Q: The target is fucose mutarotase, with this sequence: MVVLKGVPALLSPELLYALARMGHGDEIVLADANFPTSSVCHCGPVEIRADGLGIPKLLEAVLKLLPLDSPAVVMKLVPSDQERGLRTTVWEDYEFLLLQAGYTSTLAKIERFQFYERAKKAFAVVATGEPELYGSIILRKGTIALGSQFEPWCRLL

The starting design is a 66-residue minibinder: MSEISEEVEKAIRKLRRRIAFLKKLLKRLAKRAGDPKARRRIRAIREWLKEDNALLAAALKLRESQ

Predicted complex (target, then binder):
């Protein structure tokens, strides 16, 4: 827990450090409880623990600090899960939170192996307690500079 | 080209895109208006639309004054 004015309290010192050290174009993964975080992080990403948190609250806090330059990315359902009607209601939470932060893009959805390969190249992976099987989300850090094509509309006025 | 005129045009384009996206999302949520979470989000989106339409009107007036 971090006690600083203007910083959401649920952001750990480790996570704040990672967010600050990320460069433009670096990515961070908020990983659901079933995501193979330790295996992926052996490939390079910094492993950060947030086991007691769900992704929606963590995402809301991260979006207050992390500018984005591209649509956030989630994993496509495999055909078998899609056929049995598996629901990904947490994605509605993500879309609302992104809108609240000023972003109007929909979630980008990529194939499972592509998601894992992209996660292996991330700056950090945050292991959360999020129970949704397809809850993992990738965010790409943008710049704070005005005039970016993919910046919150509220920074133009 | 003036820097102010270009910024005003950019703002108008982004506001129109956001307004269109919010209207589309509002239509999707309306299908589930019985859900309390969806109702809260519908109310938030309507407030954002009101604000965005006011900002768009102001931006259009500023463009006319140039």
């Amino acid at each position: 827990m971090v006690v600083l004015k203007g910083v959401p309290a649920l952001l750990s010192p480790e996570l704040l450090y990672a967010l600050a050290r990320m460069g433009h174009g670096d990515e961070i993964v908020l990983a659901d409880a079933n995501f193979p975080t330790s295996s992926v992080c052996h490939c390079g990403p910094v492993e950060i623990r947030a086991d007691g948190l769900g992704i929606p609250k963590l995402l809301e806090a991260v979006l207050k600090l992390l500018p984005l330059d591209s649509p956030a990315v989630v994993m496509k359902l495999v055909p078998s899960d899609q056929e049995r009607g598996l629901r990904t209601t947490v994605w509605e939470d993500y879309e609302f939170l992104l809108l609240q932060a000023g972003y109007t893009s929909t979630l980008a959805k990529i194939e499972r192996f592509q998601f894992y390969e992209r996660a292996k190249k991330a700056f950090a992976v945050v292991a959360t307690g999020e129970p949704e099987l397809y809850g993992s989300i990738i965010l790409r850090k943008g710049t704070i500079a005005l005039g970016s094509q993919f910046e919150p509309w509220c920074r133009l006025l | 080209m003036s820097e102010i005129s270009e910024e005003v045009e950019k703002a108008i384009r982004k506001l129109r895109r956001r307004i269109a996206f919010l209207k589309k999302l509002l239509k999707r949520l309306a299908k589930r208006a019985g859900d309390p979470k969806a109702r809260r989000r519908i109310r938030a989106i309507r407030e954002w639309l009101k604000e965005d339409n006011a900002l768009l009107a102001a931006a259009l007036k500023l463009r006319e004054s140039q």

A: All structures and binding outcomes here are computed, not measured.

Q: What happens when K10R and K37Y go into the starting design?

A: Predicted binding is weaker. The binder's Lys10 has no stable contact, but its Lys37, on helix 2, forms a salt bridge with the target's Asp93, which uncharged tyrosine cannot replace. That may be the cost, though the substitutions are not separated and the variant cannot be placed reliably. The starting design remains the template, the best so far, on which each round builds.

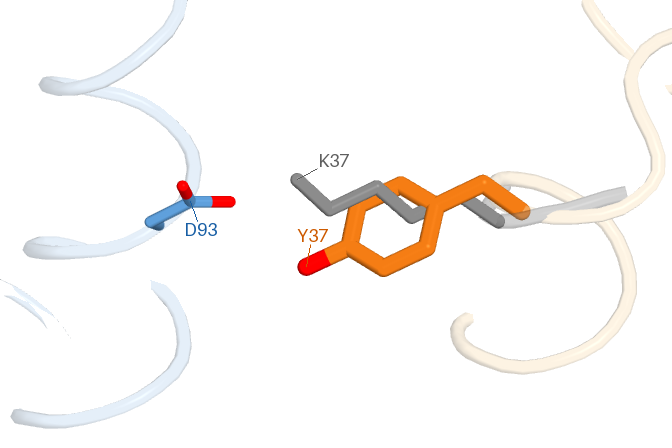
K37Y near Asp93, with the variant overlaid on the earlier pose, the old side chain gray, the new one orange and target residues blue. Here and below, any dashes link polar atoms that lie close in one sampled model; the text counts only contacts that most of the models share.

Q: How about R18T with R28V?

A: These are expected to reduce affinity greatly, so neither is kept. On the binder's helix 1, Arg18 rests against the target's Thr104, and Arg28 forms a salt bridge with its Glu95. Both replacements are short and uncharged, so lost reach and charge are plausible causes, but the variant's binding mode is uncertain.

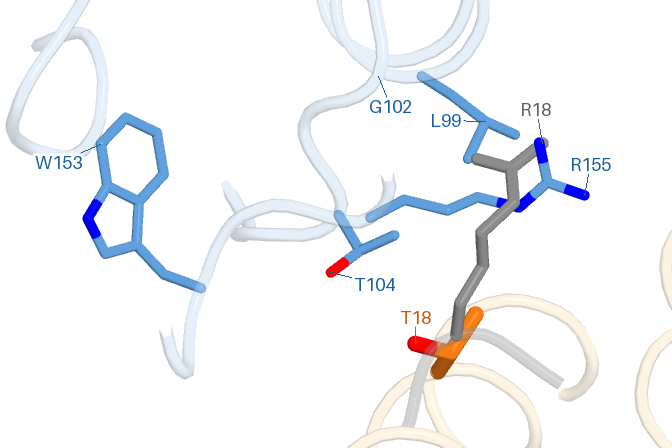
R18T with target residues Leu99, Gly102 and Thr104.

Q: And R18W alone?

A: It is computed to be highly unfavorable and is dropped. The arginine that meets the target's Thr104 becomes a rigid, bulky ring, and no dependable pose emerges. Size alone apparently cannot stand in for a flexible, charged side chain here.

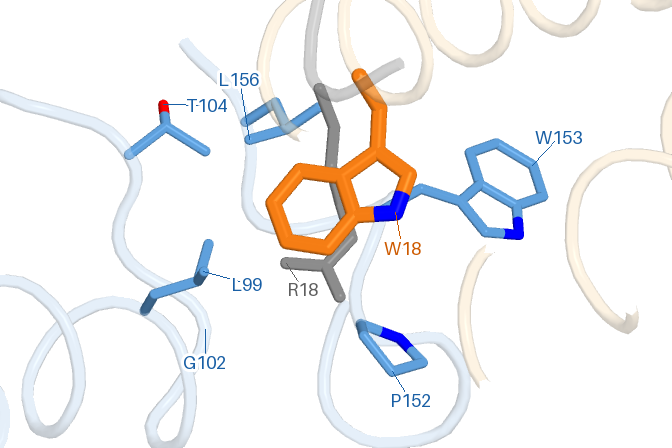
R18W with target residues Leu99, Thr104 and Trp153.

Q: What does D52E do?

A: Predicted binding is much weaker, and the template stands. The binder's Asp52, on helix 2, has no lasting contact with the target, and glutamate adds just one methylene while keeping the charge. The variant has no trustworthy pose, and the contacts do not explain the loss.

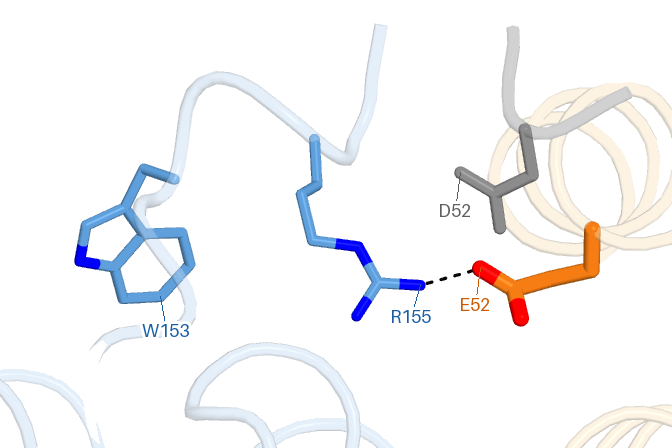
D52E with target residues Trp153 and Arg155.

Q: What about A58K?

A: It is expected to enhance affinity and joins the template. Neither alanine nor lysine at this helix 2 position holds a contact with the target. Elsewhere, the binder's Leu25 gains one with the target's Glu92. The benefit may be indirect, through added positive charge or a small shift in pose.

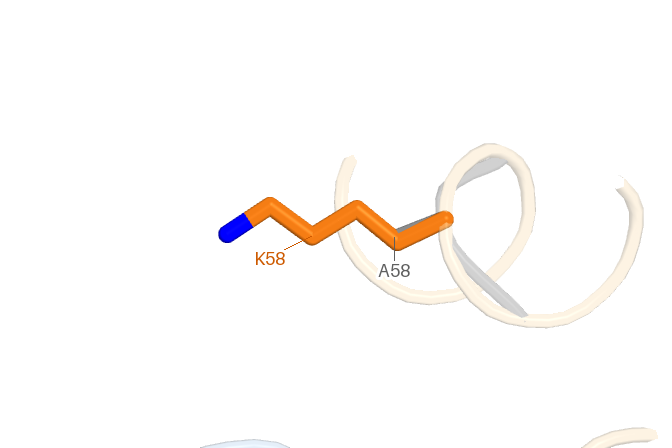
A58K, with the old binder overlaid on the new pose and no target residue close enough to show.

Q: How does A11K fare?

A: It is inferior by the score and is set aside. The binder's Ala11, on helix 1, sits against the target's Trp153, whereas lysine only grazes it. The binder's Arg18 also loses a hydrogen bond to the backbone of the target's Leu99, and the new Leu25 contact disappears. The longer side chain may nudge the helix out of place.

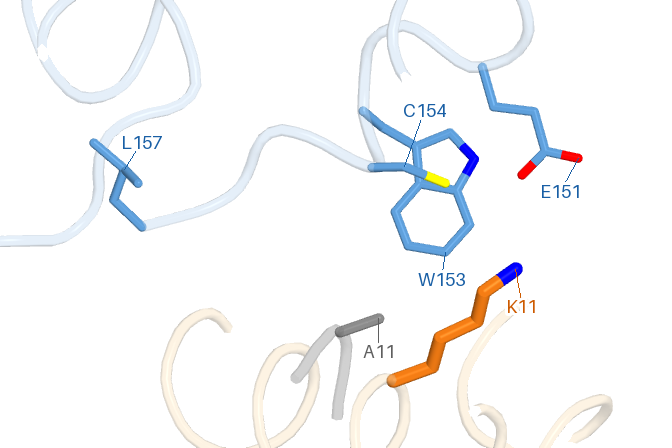
A11K with target residues Glu151, Trp153 and Cys154.

Q: What comes of F21R?

A: Predicted binding is much stronger, and the template now carries F21R and A58K. On helix 1, phenylalanine and arginine both lie against the target's Thr104 and Thr106, so the contacts alone do not account for the gain. This loop, with its hydroxyls and backbone groups, may suit a polar neighbor better than a hydrophobic ring.

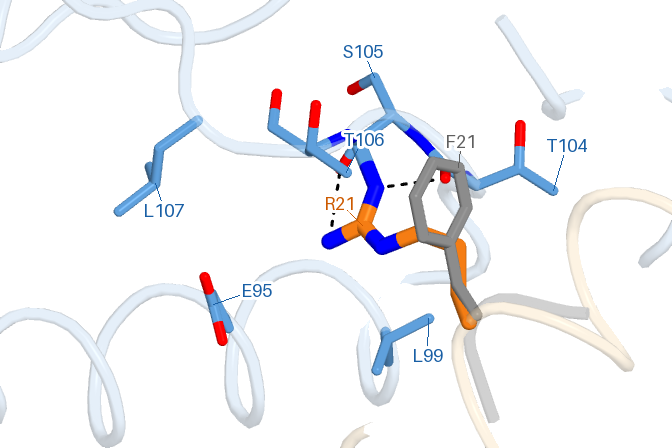
F21R with target residues Glu95, Thr104 and Thr106.

Q: What about R18Q together with L25K?

A: The pair is expected to hurt badly and is discarded. The binder's Arg18 hydrogen-bonds to the target's Leu99 backbone and touches Thr104, while the binder's Leu25 nestles against the target's Glu92 and Phe96. Glutamine shortens the first side chain, and lysine puts a charge by an aromatic ring. Either could be responsible, and the variant's placement is unreliable.

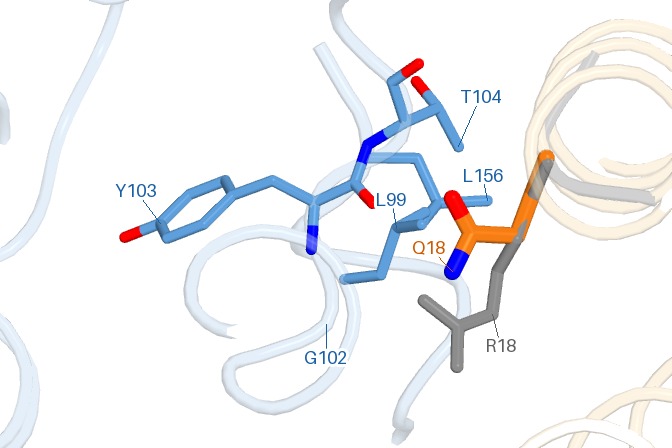
R18Q near target residues Leu99 and Thr104, with the variant overlaid on the earlier pose.

Q: What is the effect of K14A?

A: Predicted binding is essentially unchanged, so the template keeps Lys14. This helix 1 lysine only brushes the target's Thr104, Trp153 and Cys154, and alanine settles against Trp153. The long, charged side chain seems to contribute little.

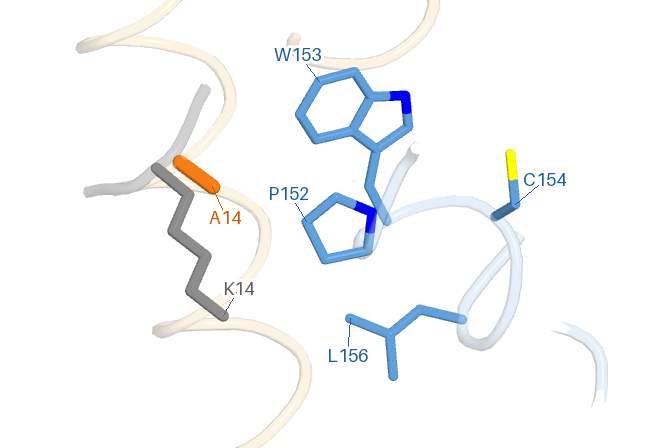
K14A with target residues Trp153 and Cys154.

Q: And V8I with R21N?

A: Together they are computed to be favorable, and both enter the template. Binder position 8, on helix 1, makes no consistent contact either way. At 21, arginine's contacts with the target's Thr104 and Thr106 give way to a hydrogen bond from asparagine to the Thr104 backbone. The binder's Arg18 also gains contact with the target's Gly102. A short amide suits exposed backbone, although neither substitution can be credited alone.

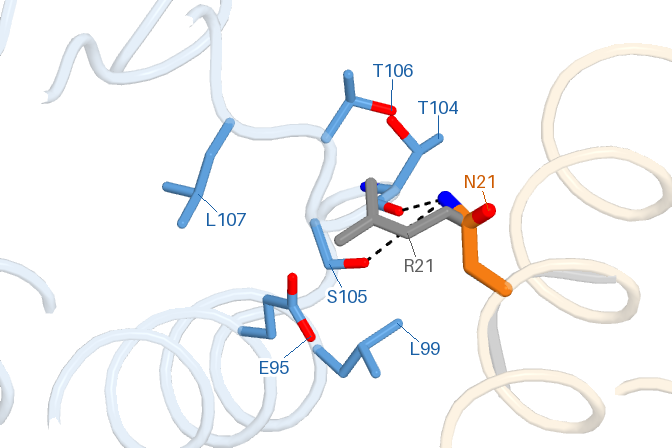
R21N with target residues Thr104, Ser105 and Thr106.

Q: What does L15V change?

A: It is about level by the score and is not adopted. Neither leucine nor the smaller valine engages the target steadily from this spot on helix 1, which fits the neutral result.

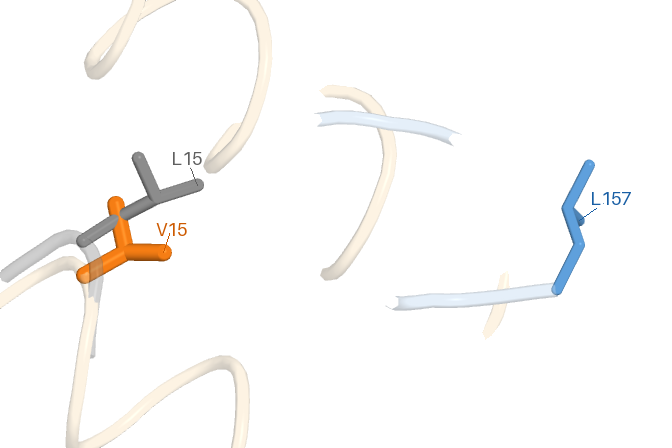
L15V with target residue Leu157.

Q: How does R18Y turn out?

A: It is expected to reduce affinity, so Arg18 stays. That arginine hydrogen-bonds to the backbone of the target's Leu99 and Tyr103 and lies against Leu99 and Gly102. Tyrosine keeps the Leu99 bond, touches Tyr103, Trp153 and Arg155 as well, and hydrogen-bonds to Arg155. The binder's Leu25 and Trp48 gain contacts too. However, the Tyr103 bond is lost, as is the bond from the binder's Asn21 to the target's Thr104. Those backbone bonds appear to be worth more than the broader contact.

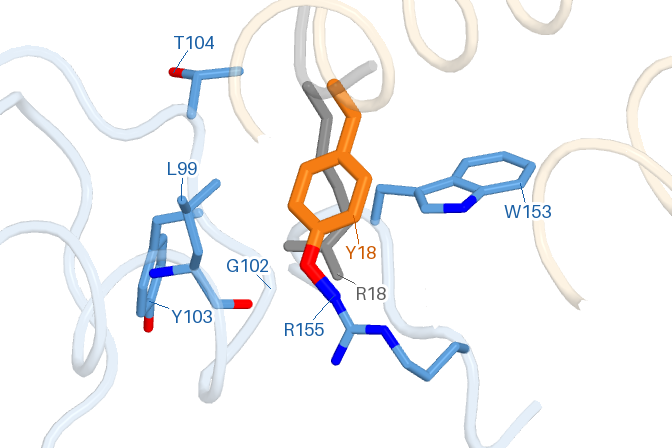
R18Y with target residues Leu99, Tyr103, Trp153 and Arg155.

Q: What about L25M?

A: It is computed to be neutral, and the template retains leucine. The binder's Leu25 touches the target's Glu92 and Phe96, while methionine meets Glu95, Phe96 and Leu99. The binder's Ala11 also picks up the target's Trp153. Either hydrophobic side chain seems able to cover Phe96.

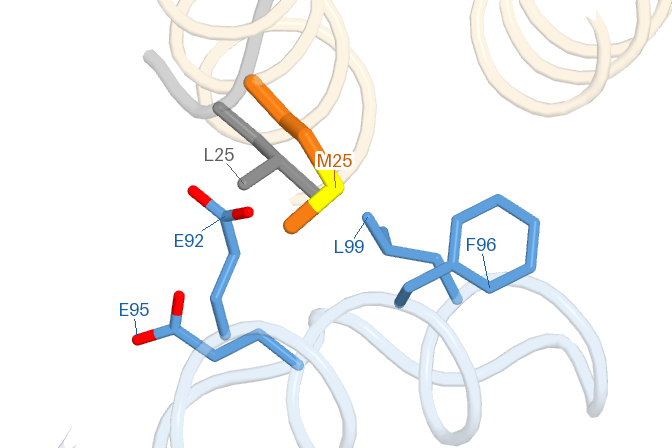
L25M with target residues Glu92, Glu95, Phe96 and Leu99.

Q: What happens with K14E?

A: Predicted affinity hardly moves, and the substitution is left out. The binder's Lys14 skims the target's Thr104, whereas glutamate leans on Trp153. With both removal and reversal tolerated, charge appears unimportant here.

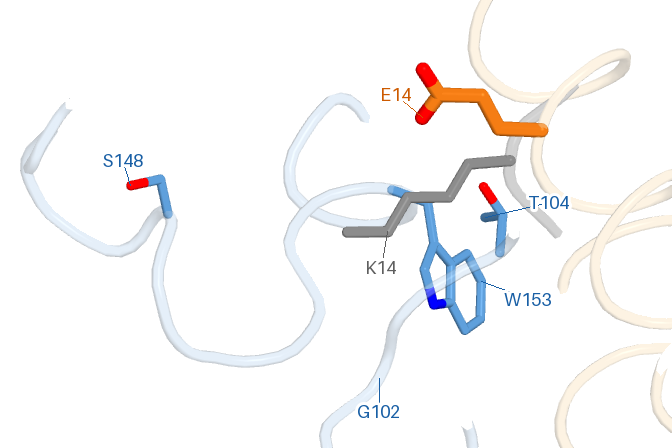
K14E with target residues Thr104 and Trp153.

Q: And K14E combined with E51K?

A: The pair is expected neither to help nor to hurt, so the template is unchanged. The binder's Glu14 again trades a faint touch on the target's Thr104 for contact with Trp153. Position 51, on helix 2, has no persistent partner with either charge.

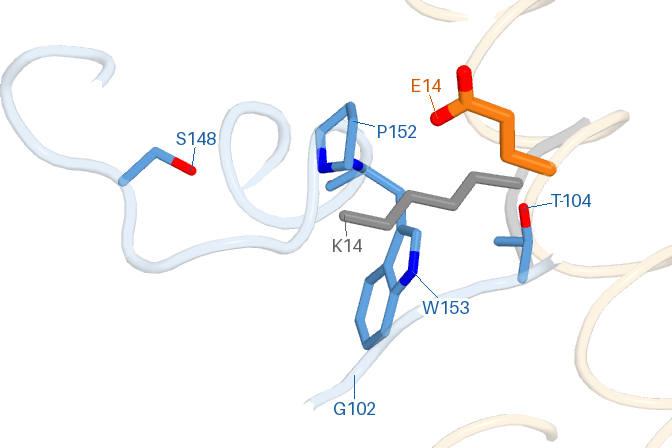
K14E with target residues Gly102, Thr104 and Trp153.

Q: What does E51K do by itself?

A: Predicted binding is about the same, and it is not carried forward. The lysine still finds no partner, though the binder's Ala11 and Asn21 gain contacts with the target's Trp153 and Thr106, respectively. The neutral pair is therefore unlikely to hide two opposing effects, and extra positive charge is not automatically a benefit.

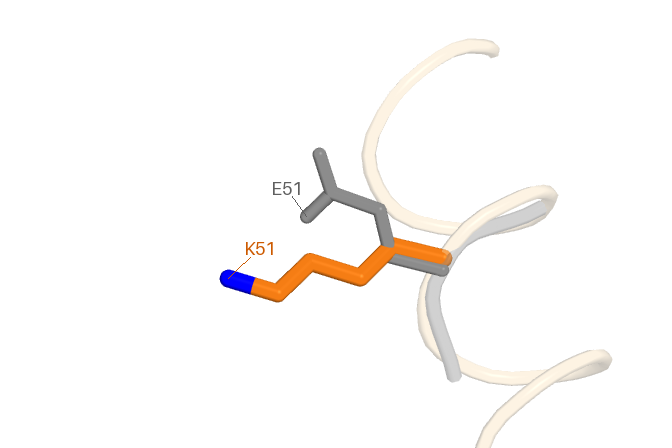
E51K, with no target residue near enough to draw.

Q: How about L15V with R18Y?

A: The combination is computed to be unfavorable and is not kept. Valine now reaches the target's Trp153, which leucine does not, and the binder's Leu25 gains the target's Leu99. Tyrosine contacts the target's Leu99, Gly102, Tyr103 and Trp153, but of arginine's backbone bonds it again keeps Leu99 and loses Tyr103. Since L15V alone is neutral and R18Y alone is expected to hurt, tyrosine is the likely cause.

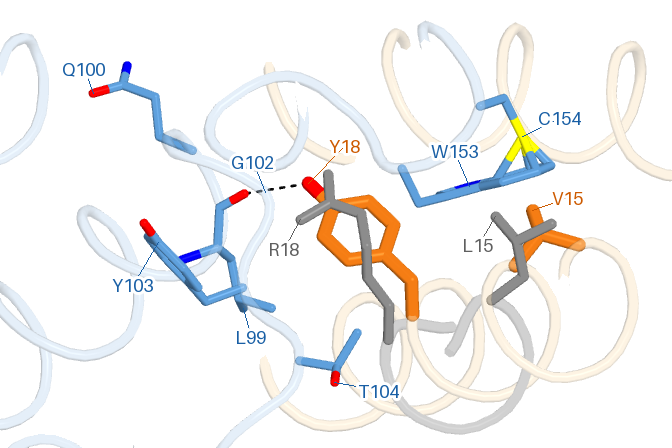
R18Y and L15V with target residues Leu99, Tyr103 and Trp153.

Q: What is the outcome of A59Y?

A: It is roughly even by the score, so alanine stays. The binder's Ala59, on helix 2, has no steady contact, and tyrosine only just reaches the target's Phe150. The binder's Arg18 also gains contact with the target's Trp153. A glancing aromatic contact probably buries too little surface to matter.

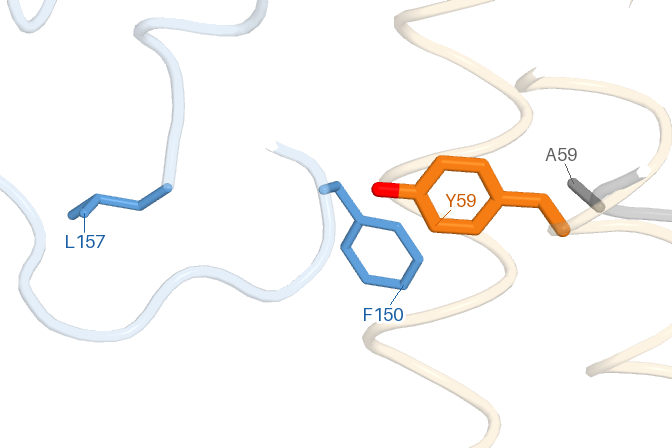
A59Y with target residues Phe150 and Leu157.

Q: Which design is best overall?

A: The template carrying V8I, F21N and A58K, with position 21 reached by way of arginine. Its predicted binding is much stronger than the starting design's, and its interface is modelled with confidence.

Its sequence is: MSEISEEIEKAIRKLRRRIANLKKLLKRLAKRAGDPKARRRIRAIREWLKEDNALLAKALKLRESQ

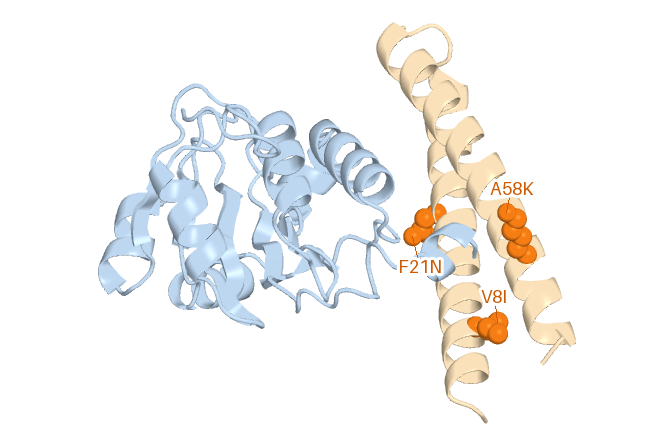
The final complex, with the target pale blue, the binder pale orange and side chains that differ from the start as orange spheres.

Q: What does this target want from a binder?

A: The predictions favor a hydrophobic center bordered by salt bridges and backbone hydrogen bonds. The binder's Leu22, Leu25, Ala44, Ile45 and Trp48 cover the target's Phe96 and Leu99, with methionine tolerated at 25. Around them, the binder's Arg28 pairs with the target's Glu95, Arg32 with Glu92, and Lys37 and Arg41 with Asp93. Farther out, the binder's Glu7 meets the target's Trp153, and Leu55 meets Leu156 and Leu157. Most of these roles rest on the modelled structure, without a single substitution to test them.

The clearest preferences lie along the target's stretch from Leu99 to Thr106. Binder position 18 favors arginine, which bonds to the backbone, and position 21 favors a polar side chain, either arginine or, alongside V8I, asparagine. Lysine at 58 is expected to help without a direct contact, while positions 14, 15, 51 and 59 tolerate the changes tried.

The predictions argue against aromatic rings at 18, lysine at 11 and glutamate at 52. Removing the positive charge at 28 or 37, or adding one at 25, also looks risky, though each appears only in a pair. More contacts need not mean stronger predicted binding, especially when they come at the expense of backbone hydrogen bonds.